The target is coenzyme PQQ synthesis protein D (PqqD) from Cecembia lonarensis. Its binding site spans a sheet, including an exposed strand edge, and the neighbouring helices.

Target sequence: MHKSIQKETMKVKAESVYRVQEERILFTELGDEGVIYDMGKNDYFSLNETYCSIFLKIRKGLGMAGIVQELVEEYAVDQATCEKEVRDVIQELMKRGFIHEVVA

Starting minibinder, 64 residues: QPFRSAQMVEGNNEEAQIIFVAISFLEKIIKNGPPEFSEELEEILEVLKKEARRLIRKEEEEEQ

Structure prediction before any mutation:
């Protein structure tokens, strides 16, 4: 009997949705930029306009595909570059515990 | 409009940290509290946001 476990290529989770970890952080807009305050570590982080725009779209419930679609309509950026930026932001936010993925 | 790379930068200004704690409490009070003081609290919130912005921008200039 085969013991192989099929290793599938990791799929980009375009349909994934995220939620802000509200027990951990507070977010405040300062003009077109923003700040995340980490209540757990008593640290704060400044977000430039692009990062803040991505964070706001995450907070309103868009998944990666929706965020990218809105950004390419708003900015002079190609799809692939935008996808990389959005993925990097999501990964950083998840690594820090500021957002979590909602699993269906 | 032009697309700038997304940036997150850790801050370490103690005055700004205190102001963000105050902002966070005020936002919760306005959201969850009775409305009869919300205009006054919103005015205070805006003053705190202006000061936080000033401190962060001053810190960024000094780090160059």
């Amino acid at each position: 009997m085969h013991k192989s476990i099929q290793k599938e290529t990791m799929k980009v989770k375009a349909e994934s949705v995220y939620r802000v970890q509200e027990e951990r952080i507070l977010f405040t807009e300062l003009g077109d930029e923003g700040v995340i305050y980490d209540m757990g570590k008593n640290d704060y982080f400044s977000l430039n306009e692009t990062y803040c725009s991505i964070f706001l779209k995450i907070r309103k419930g868009l998944g990666m595909a929706g965020i990218v679609q809105e950004l390419v309509e708003e900015y002079a950026v190609d799809q692939a570059t935008c996808e990389k930026e959005v993925r990097d932001v999501i990964q950083e936010l998840m690594k820090r515990g500021f957002i979590h993925e909602v699993v269906a | 409009q032009p697309f700038r790379s997304a940036q997150m930068v850790e801050g370490n200004n103690e005055e700004a940290q205190i102001i963000f704690v105050a902002i966070s409490f005020l936002e919760k009070i306005i959201k969850n509290g009775p409305p009869e003081f919300s205009e006054e609290l919103e005015e205070i919130l805006e003053v705190l946001k202006k000061e936080a912005r000033r401190l962060i921008r001053k810190e960024e200039e000094e780090e160059q």

The binder lays an extended segment along the target's Tyr44 to Asn48 and rests two helices on the sheet. All structures and outcomes here are computed predictions, with nothing measured. Mutations are always in the binder, and each design is compared with the working design, the best so far.

The first design, Arg4Asn with Ala6Trp, is predicted to be tolerated. Tryptophan reaches the target's Asp88 and Val89 but leaves Thr50, while asparagine gives up a salt bridge to its Glu49. Gains and losses may cancel, and the starting sequence stays.

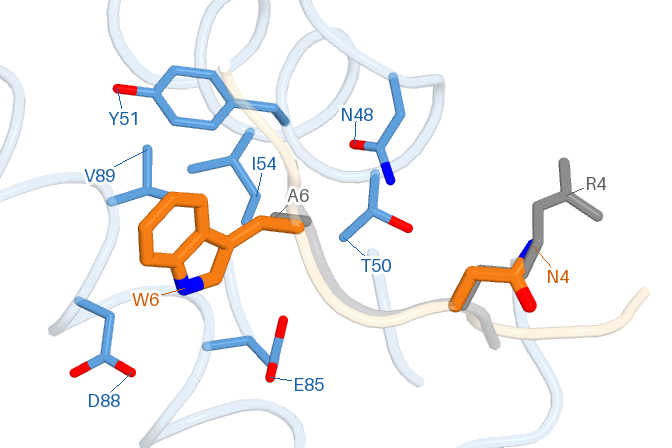
Ala6Trp and Arg4Asn near the target's Thr50, Tyr51, Glu85 and Val89, with old side chains gray, new ones orange and target residues blue. Only one of the repeated predictions is pictured each time, with dashes for its possible hydrogen bonds; the text goes by what most predictions agree on, which may be fewer bonds.

Glu59Arg with Glu60Leu is predicted to be advantageous. Glu60 hardly met the target, whereas leucine packs against its Glu33, Ser46, Leu47 and Asn48. Arg59 loses a hydrogen bond to the target's Tyr44. Replacing an acid near Glu33 with a nonpolar group is a plausible source of the gain, though the mutations are not separated. This becomes the working design.

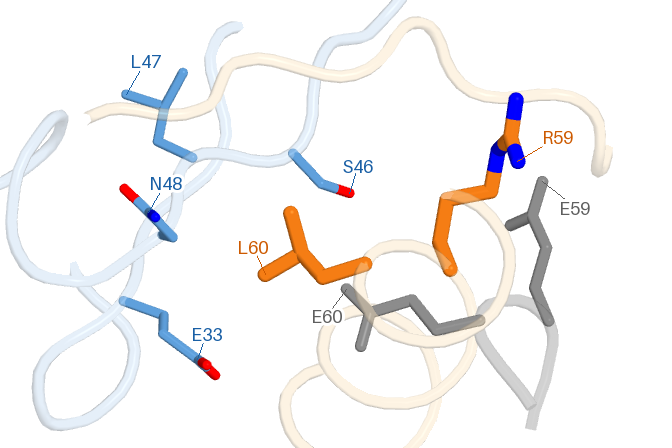
Glu60Leu and Glu59Arg by the target's Glu33 and Ser46 to Asn48, with the old binder overlaid on the new pose.

Next come Gln1Ser, Gln7Val and Ser24Leu, together predicted to be advantageous. In helix 1, Leu24 extends serine's contact with the target's Leu26 to Phe27, Thr28 and Tyr37, probably burying more nonpolar surface. Val7 preserves the backbone hydrogen bonds to the target's Asn48, while Ser1 loses one to Ala76. All three are carried forward.

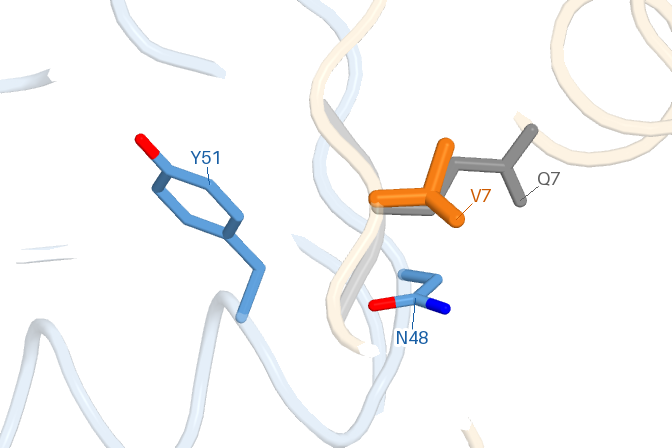
Gln7Val beside the target's Asn48 and Tyr51.

Phe3Tyr with Ser5Arg is predicted to be tolerated. The new hydroxyl bonds to the target's Glu85, but the ring loses Cys82. Position 5 binds the target's Asn48 through its backbone, which arginine does equally well. Neither is kept.

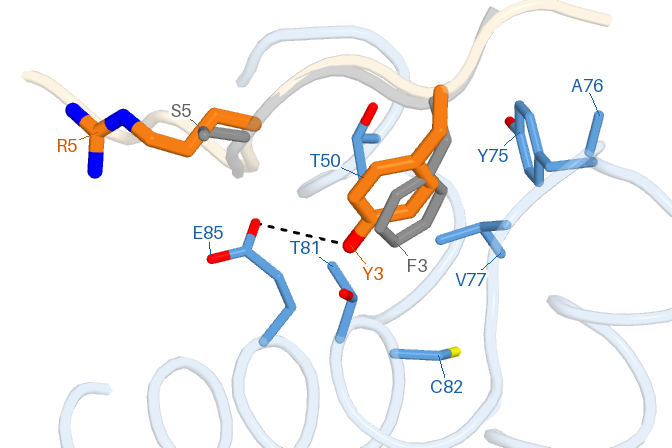
Phe3Tyr and Ser5Arg, with the target's Thr50, Tyr75, Val77, Cys82 and Glu85.

The prediction for Ser1Gly with Glu10Gln is also that they are tolerated. Glutamine replaces a like-charge approach to the target's Asp43 with a hydrogen bond, and position 1 still only grazes its Tyr75. The tidier chemistry brings no clear gain, so the working design stands.

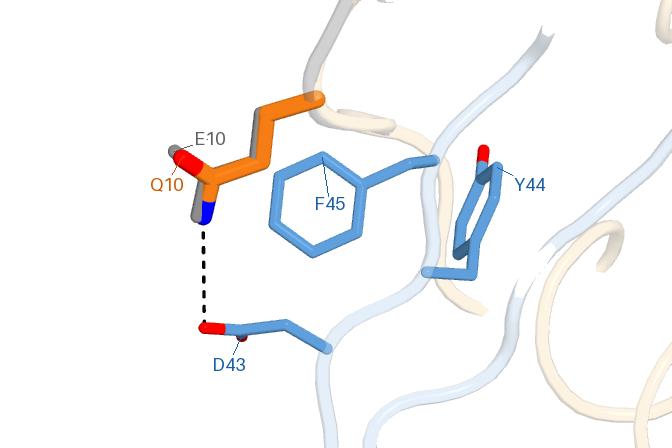
Glu10Gln next to the target's Asp43, Tyr44 and Phe45.

Phe3Ala with Val7Ile is predicted to be tolerated, and is not adopted. Isoleucine keeps valine's contacts with the target's Asn48. Alanine gives up the ring's packing among the target's Thr50, Tyr75, Val77, Cys82 and Glu85, making just a backbone bond to Thr50. The contacts do not explain why this costs so little.

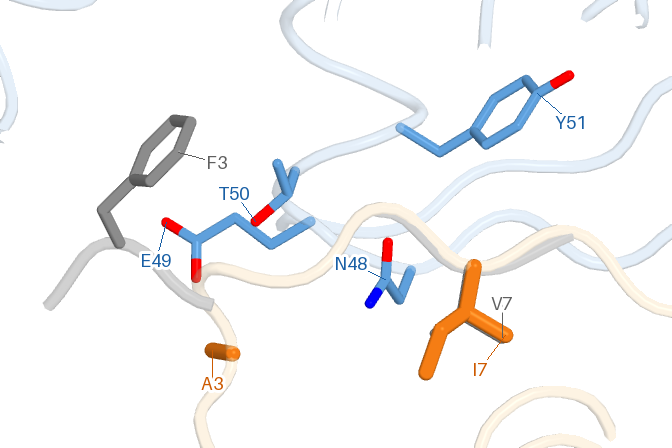
Phe3Ala and Val7Ile by the target's Asn48 to Tyr51, with the old binder overlaid on the new pose.

Arg59Ile and Leu60Trp are predicted to be tolerated as a pair. Tryptophan covers the same target residues as leucine, and position 59 remains at the fringe. Extra bulk seems to fit without adding anything, and Arg59 and Leu60 stay.

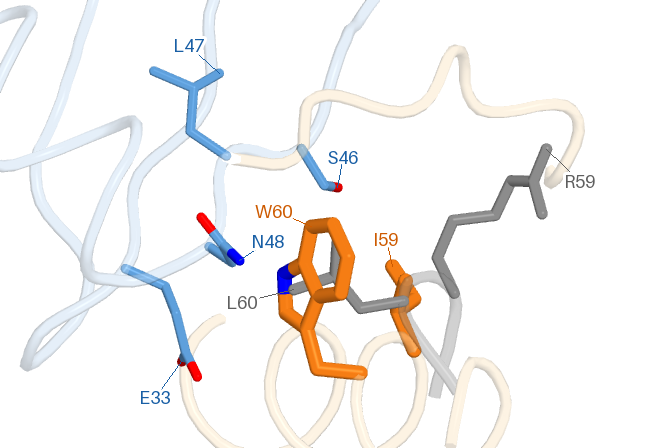
Leu60Trp and Arg59Ile against the target's Glu33, Ser46, Leu47 and Asn48.

Glu10Val with Gly11Ala is predicted to be severely damaging. Valine still packs on the target's Phe45 and alanine still pairs with its Tyr44, but the binder's Asn13 and Gln17 lose hydrogen bonds to Tyr44 and Asn42 respectively. Glycine allows backbone angles that other residues resist, so replacing it may distort the loop into helix 1.

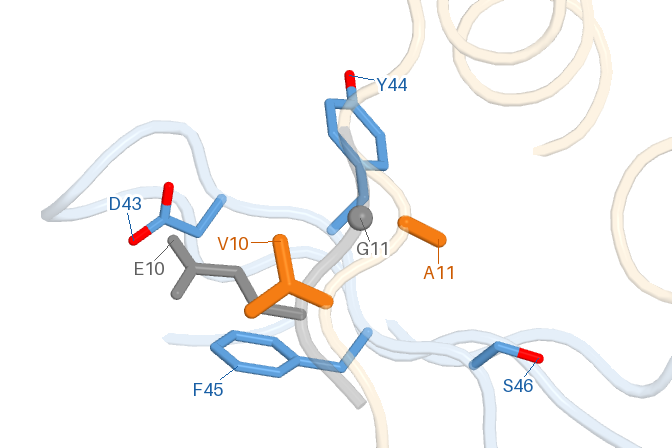
Glu10Val and Gly11Ala along the target's Asp43 to Ser46.

Arg4His with Val7Pro is likewise predicted to be severely damaging. Proline has no amide hydrogen to donate, and position 7 loses its bonds to the target's Asn48, as does the binder's Ser5. Histidine's new bonds to the target's Asn48 and Glu85 apparently cannot compensate.

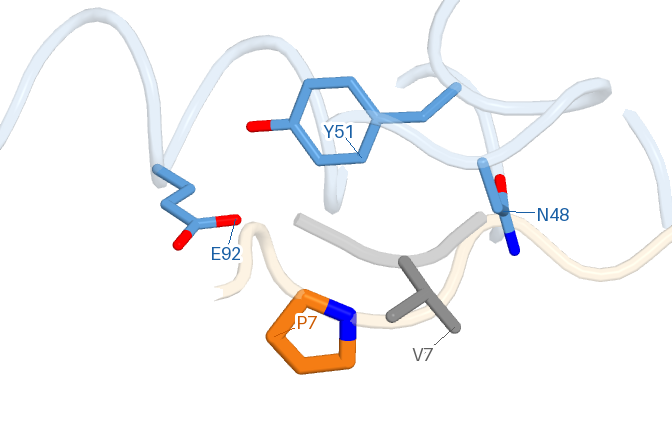
Val7Pro near the target's Asn48, Tyr51 and Glu92.

Gln17Lys with Leu60Met is predicted to be damaging. Lysine retains most of glutamine's contacts, though it loses a hydrogen bond to the target's Asn42. The flexible methionine finds no stable contact, and the vacated leucine patch may be the greater cost.

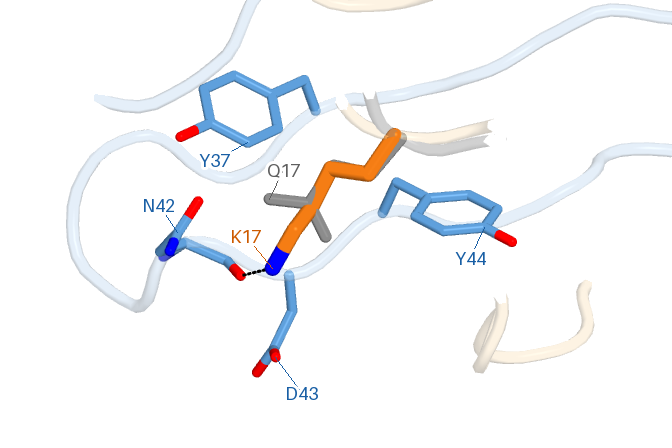
Gln17Lys among the target's Tyr37, Asn42 and Tyr44.

For Phe3Val with Gly11Tyr, the predicted effect is severely damaging. Valine retains only the target's Tyr75 and Val77. Tyr11 packs on the target's Tyr44, yet the binder's Asn13 and Gln17 lose the same bonds as in the Ala11 design. Since an alanine at position 3 was accommodated, suspicion falls on removing the glycine.

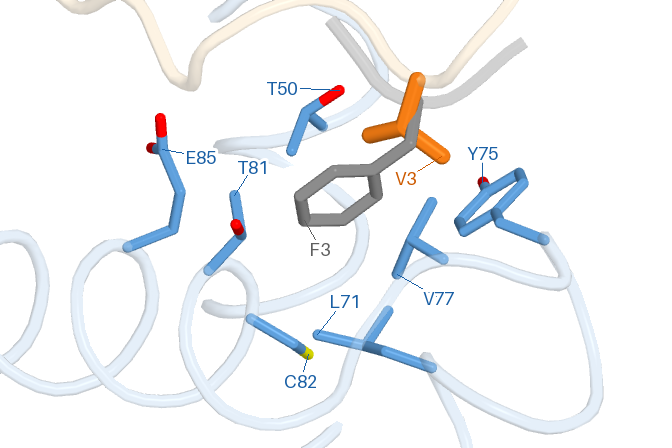
Phe3Val facing the target's Thr50, Tyr75, Val77, Cys82 and Glu85.

Ser1Met, Ile23Leu and Arg57Tyr together are predicted to be severely damaging. Methionine restores the backbone bond to the target's Ala76, but Leu23 makes no lasting contact, and Tyr57 reduces a salt bridge with the target's Glu33 to a hydrogen bond. The binder's Leu60 also leaves Glu33, so weaker engagement of this acid may contribute.

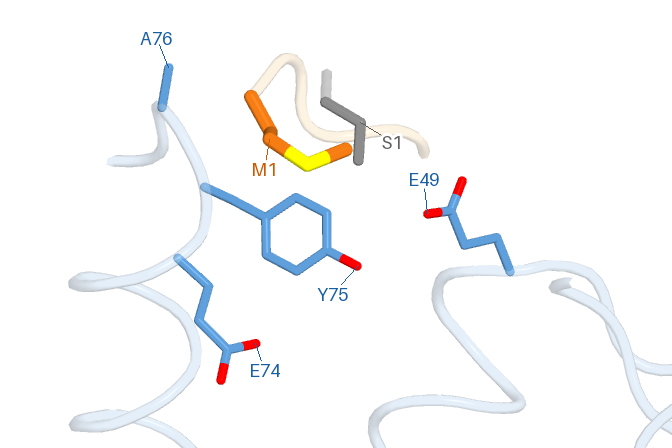
Ser1Met beside the target's Tyr75 and Ala76.

Glu10Gln returns with Glu27Ile, a combination predicted to be tolerated. Glutamine again bonds to the target's Asp43, while isoleucine trades a hydrogen bond with its Thr28 for packing. Neither acid appears essential, but the working design is unchanged.

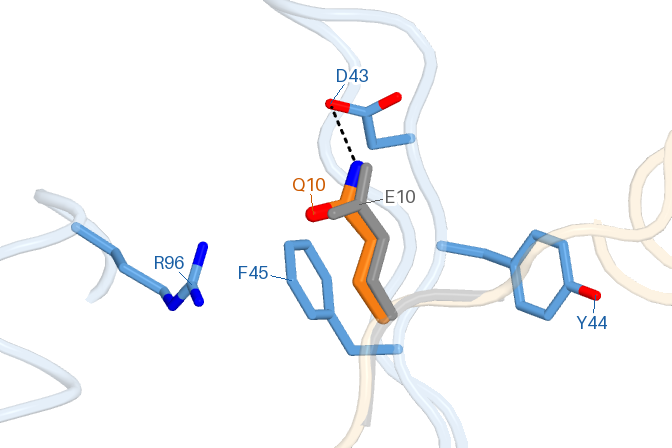
Glu10Gln with the target's Asp43, Phe45 and Arg96.

Ser1His with Arg53Tyr is predicted to be damaging. Histidine engages the target's Tyr75 and Ala76, and tyrosine packs on its Leu30 as arginine did. Elsewhere, the binder's Ala52, Phe3 and Gln17 lose packing. Small displacements may be responsible, but the cause is unclear.

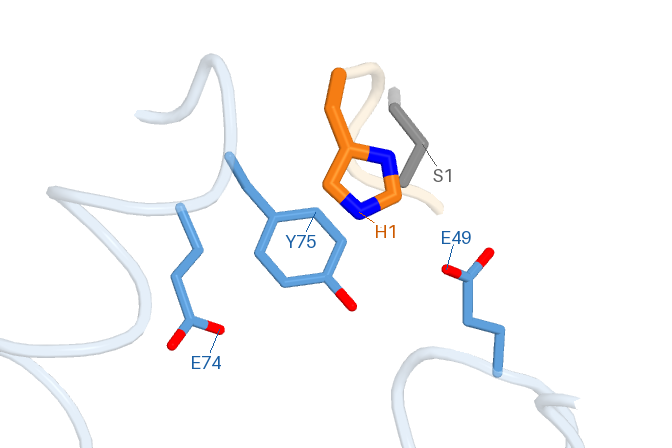
Ser1His near the target's Glu49, Glu74 and Tyr75.

Gln17Leu with Leu60Asp is predicted to be severely damaging. Leu17 keeps packing on the target's Tyr37 and Tyr44, without the hydrogen bonds to Asn42. Asp60 loses its hold, and the binder's Ile56 sheds much of its packing. A short acid plausibly suits the patch beside the target's Glu33 poorly.

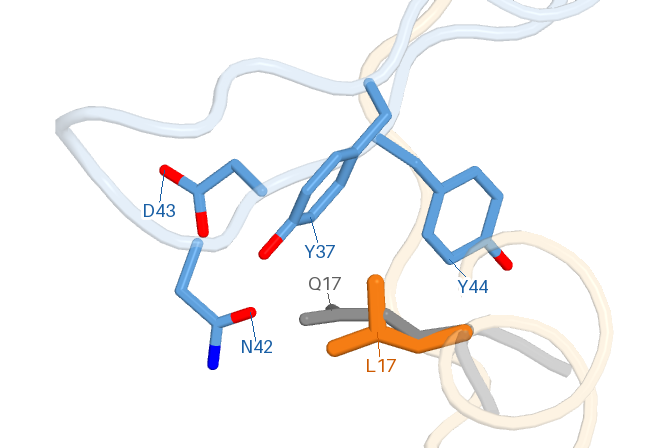
Gln17Leu by the target's Tyr37, Asn42 and Tyr44.

The pair Gln17Ser and Lys49Pro is predicted to be severely damaging. Serine no longer reaches the target's Tyr37 and Tyr44, and proline, which may disrupt helix 2, leaves its Leu30. The pose shifts, and the binder's Phe20 loses Leu30 and Tyr44. Either mutation could be responsible.

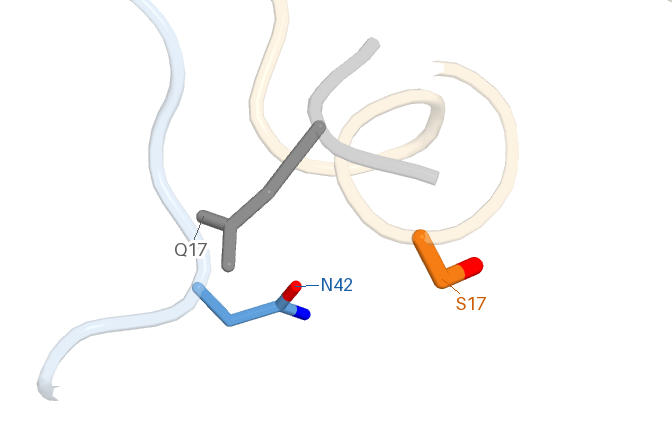
Gln17Ser near the target's Asn42, with the old binder overlaid on the new pose.

Gln17Leu with Ile56Val is predicted to be advantageous. Leucine packs on the target's Tyr37, Asn42 and Tyr44, suggesting that nonpolar contact can replace glutamine's hydrogen bonds. The smaller Val56 retains only the target's Glu33, while the binder's Arg59 settles against Ser46. Both are carried forward. Leucine's success in this pairing also points to Asp60 as the likely problem in the earlier Leu17 design.

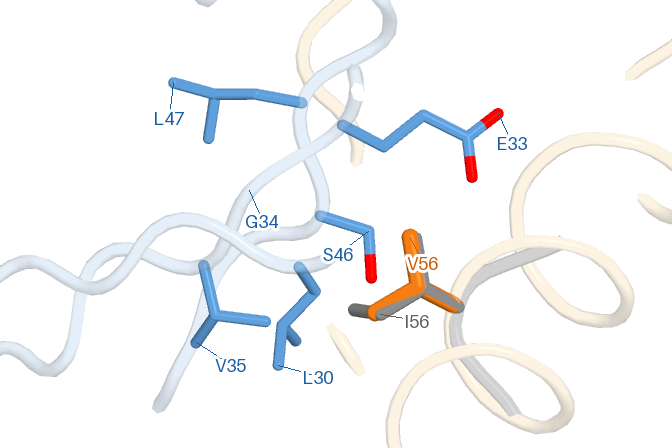
Ile56Val facing the target's Leu30, Glu33, Val35 and Ser46.

Phe3Asn, Val9Glu and Asn13Phe are jointly predicted to be severely damaging. Asparagine gives up the ring's packing. Glu9 keeps its backbone pairing with the target's Ser46, though glutamate favors strands less than valine does. The binder's residues 12 and 13 both lose hydrogen bonds to the target's Tyr44, again suggesting a disturbed loop.

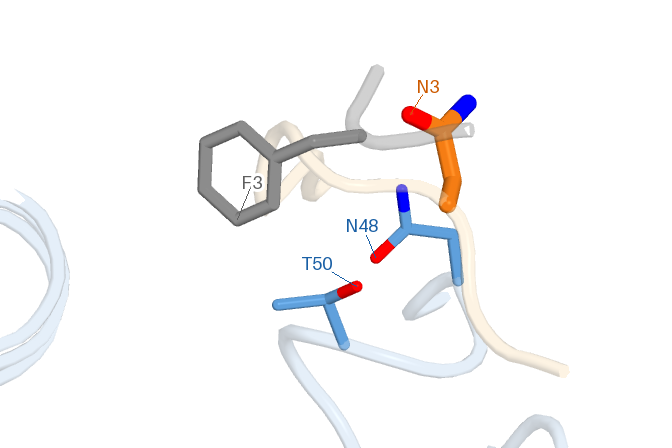
Phe3Asn by the target's Asn48 and Thr50, with the old binder overlaid on the new pose.

Val9Ile with Gly11Ser is predicted to be damaging. Strand pairing survives and serine adds a hydrogen bond to the target's Ser46, but the binder's Asn12 loses its bond to Tyr44 and Phe20 leaves the target's Leu30. This fits a preference for glycine, although position 11 is never changed alone.

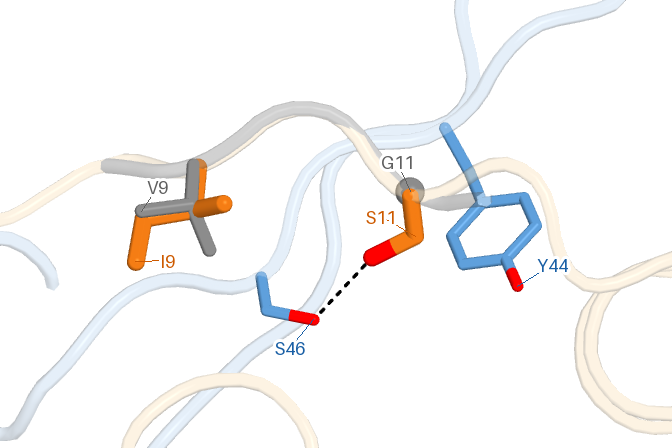
Val9Ile and Gly11Ser against the target's Tyr44 and Ser46.

The best design overall carries Gln1Ser, Gln7Val, Gln17Leu, Ser24Leu, Ile56Val, Glu59Arg and Glu60Leu. It is predicted to bind far better than the start, with a confidently modelled interface.

Final sequence: SPFRSAVMVEGNNEEALIIFVAILFLEKIIKNGPPEFSEELEEILEVLKKEARRLVRKRLEEEQ

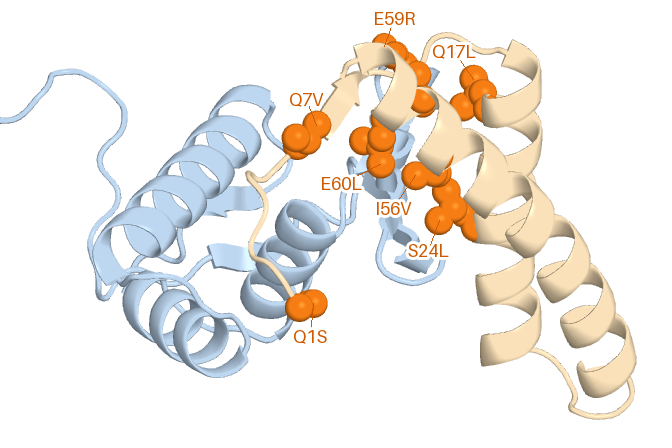
The final complex, with the target pale blue, the binder pale orange and side chains that differ from the start as orange spheres.

For this target, the predictions favor a binder whose backbone pairs with the strand edge: positions 7, 9 and 11 meet the target's Asn48, Ser46 and Tyr44. Valine or isoleucine suits position 7, and glycine suits 11, followed by asparagines that also bond to Tyr44. The binder's Met8, never varied, packs among the target's Phe45, Leu47 and Tyr51.

On the sheet, they favor nonpolar side chains: the binder's Leu17, Phe20 and Leu24 cover the target's Leu26, Leu30, Tyr37 and Tyr44. Beside the target's Glu33, position 60 suits leucine or tryptophan, with Val56 and a salt-bridging Arg57 nearby. Extra contacts at the binder's N-terminus or relief of the charge at position 10 bring no evident gain.

Because mutations come in groups, individual contributions remain inferences. The predictions nonetheless argue against proline at 7 or 49, replacing Gly11, an acid or methionine at 60, and changes that loosen the loop's hold on the target's Tyr44.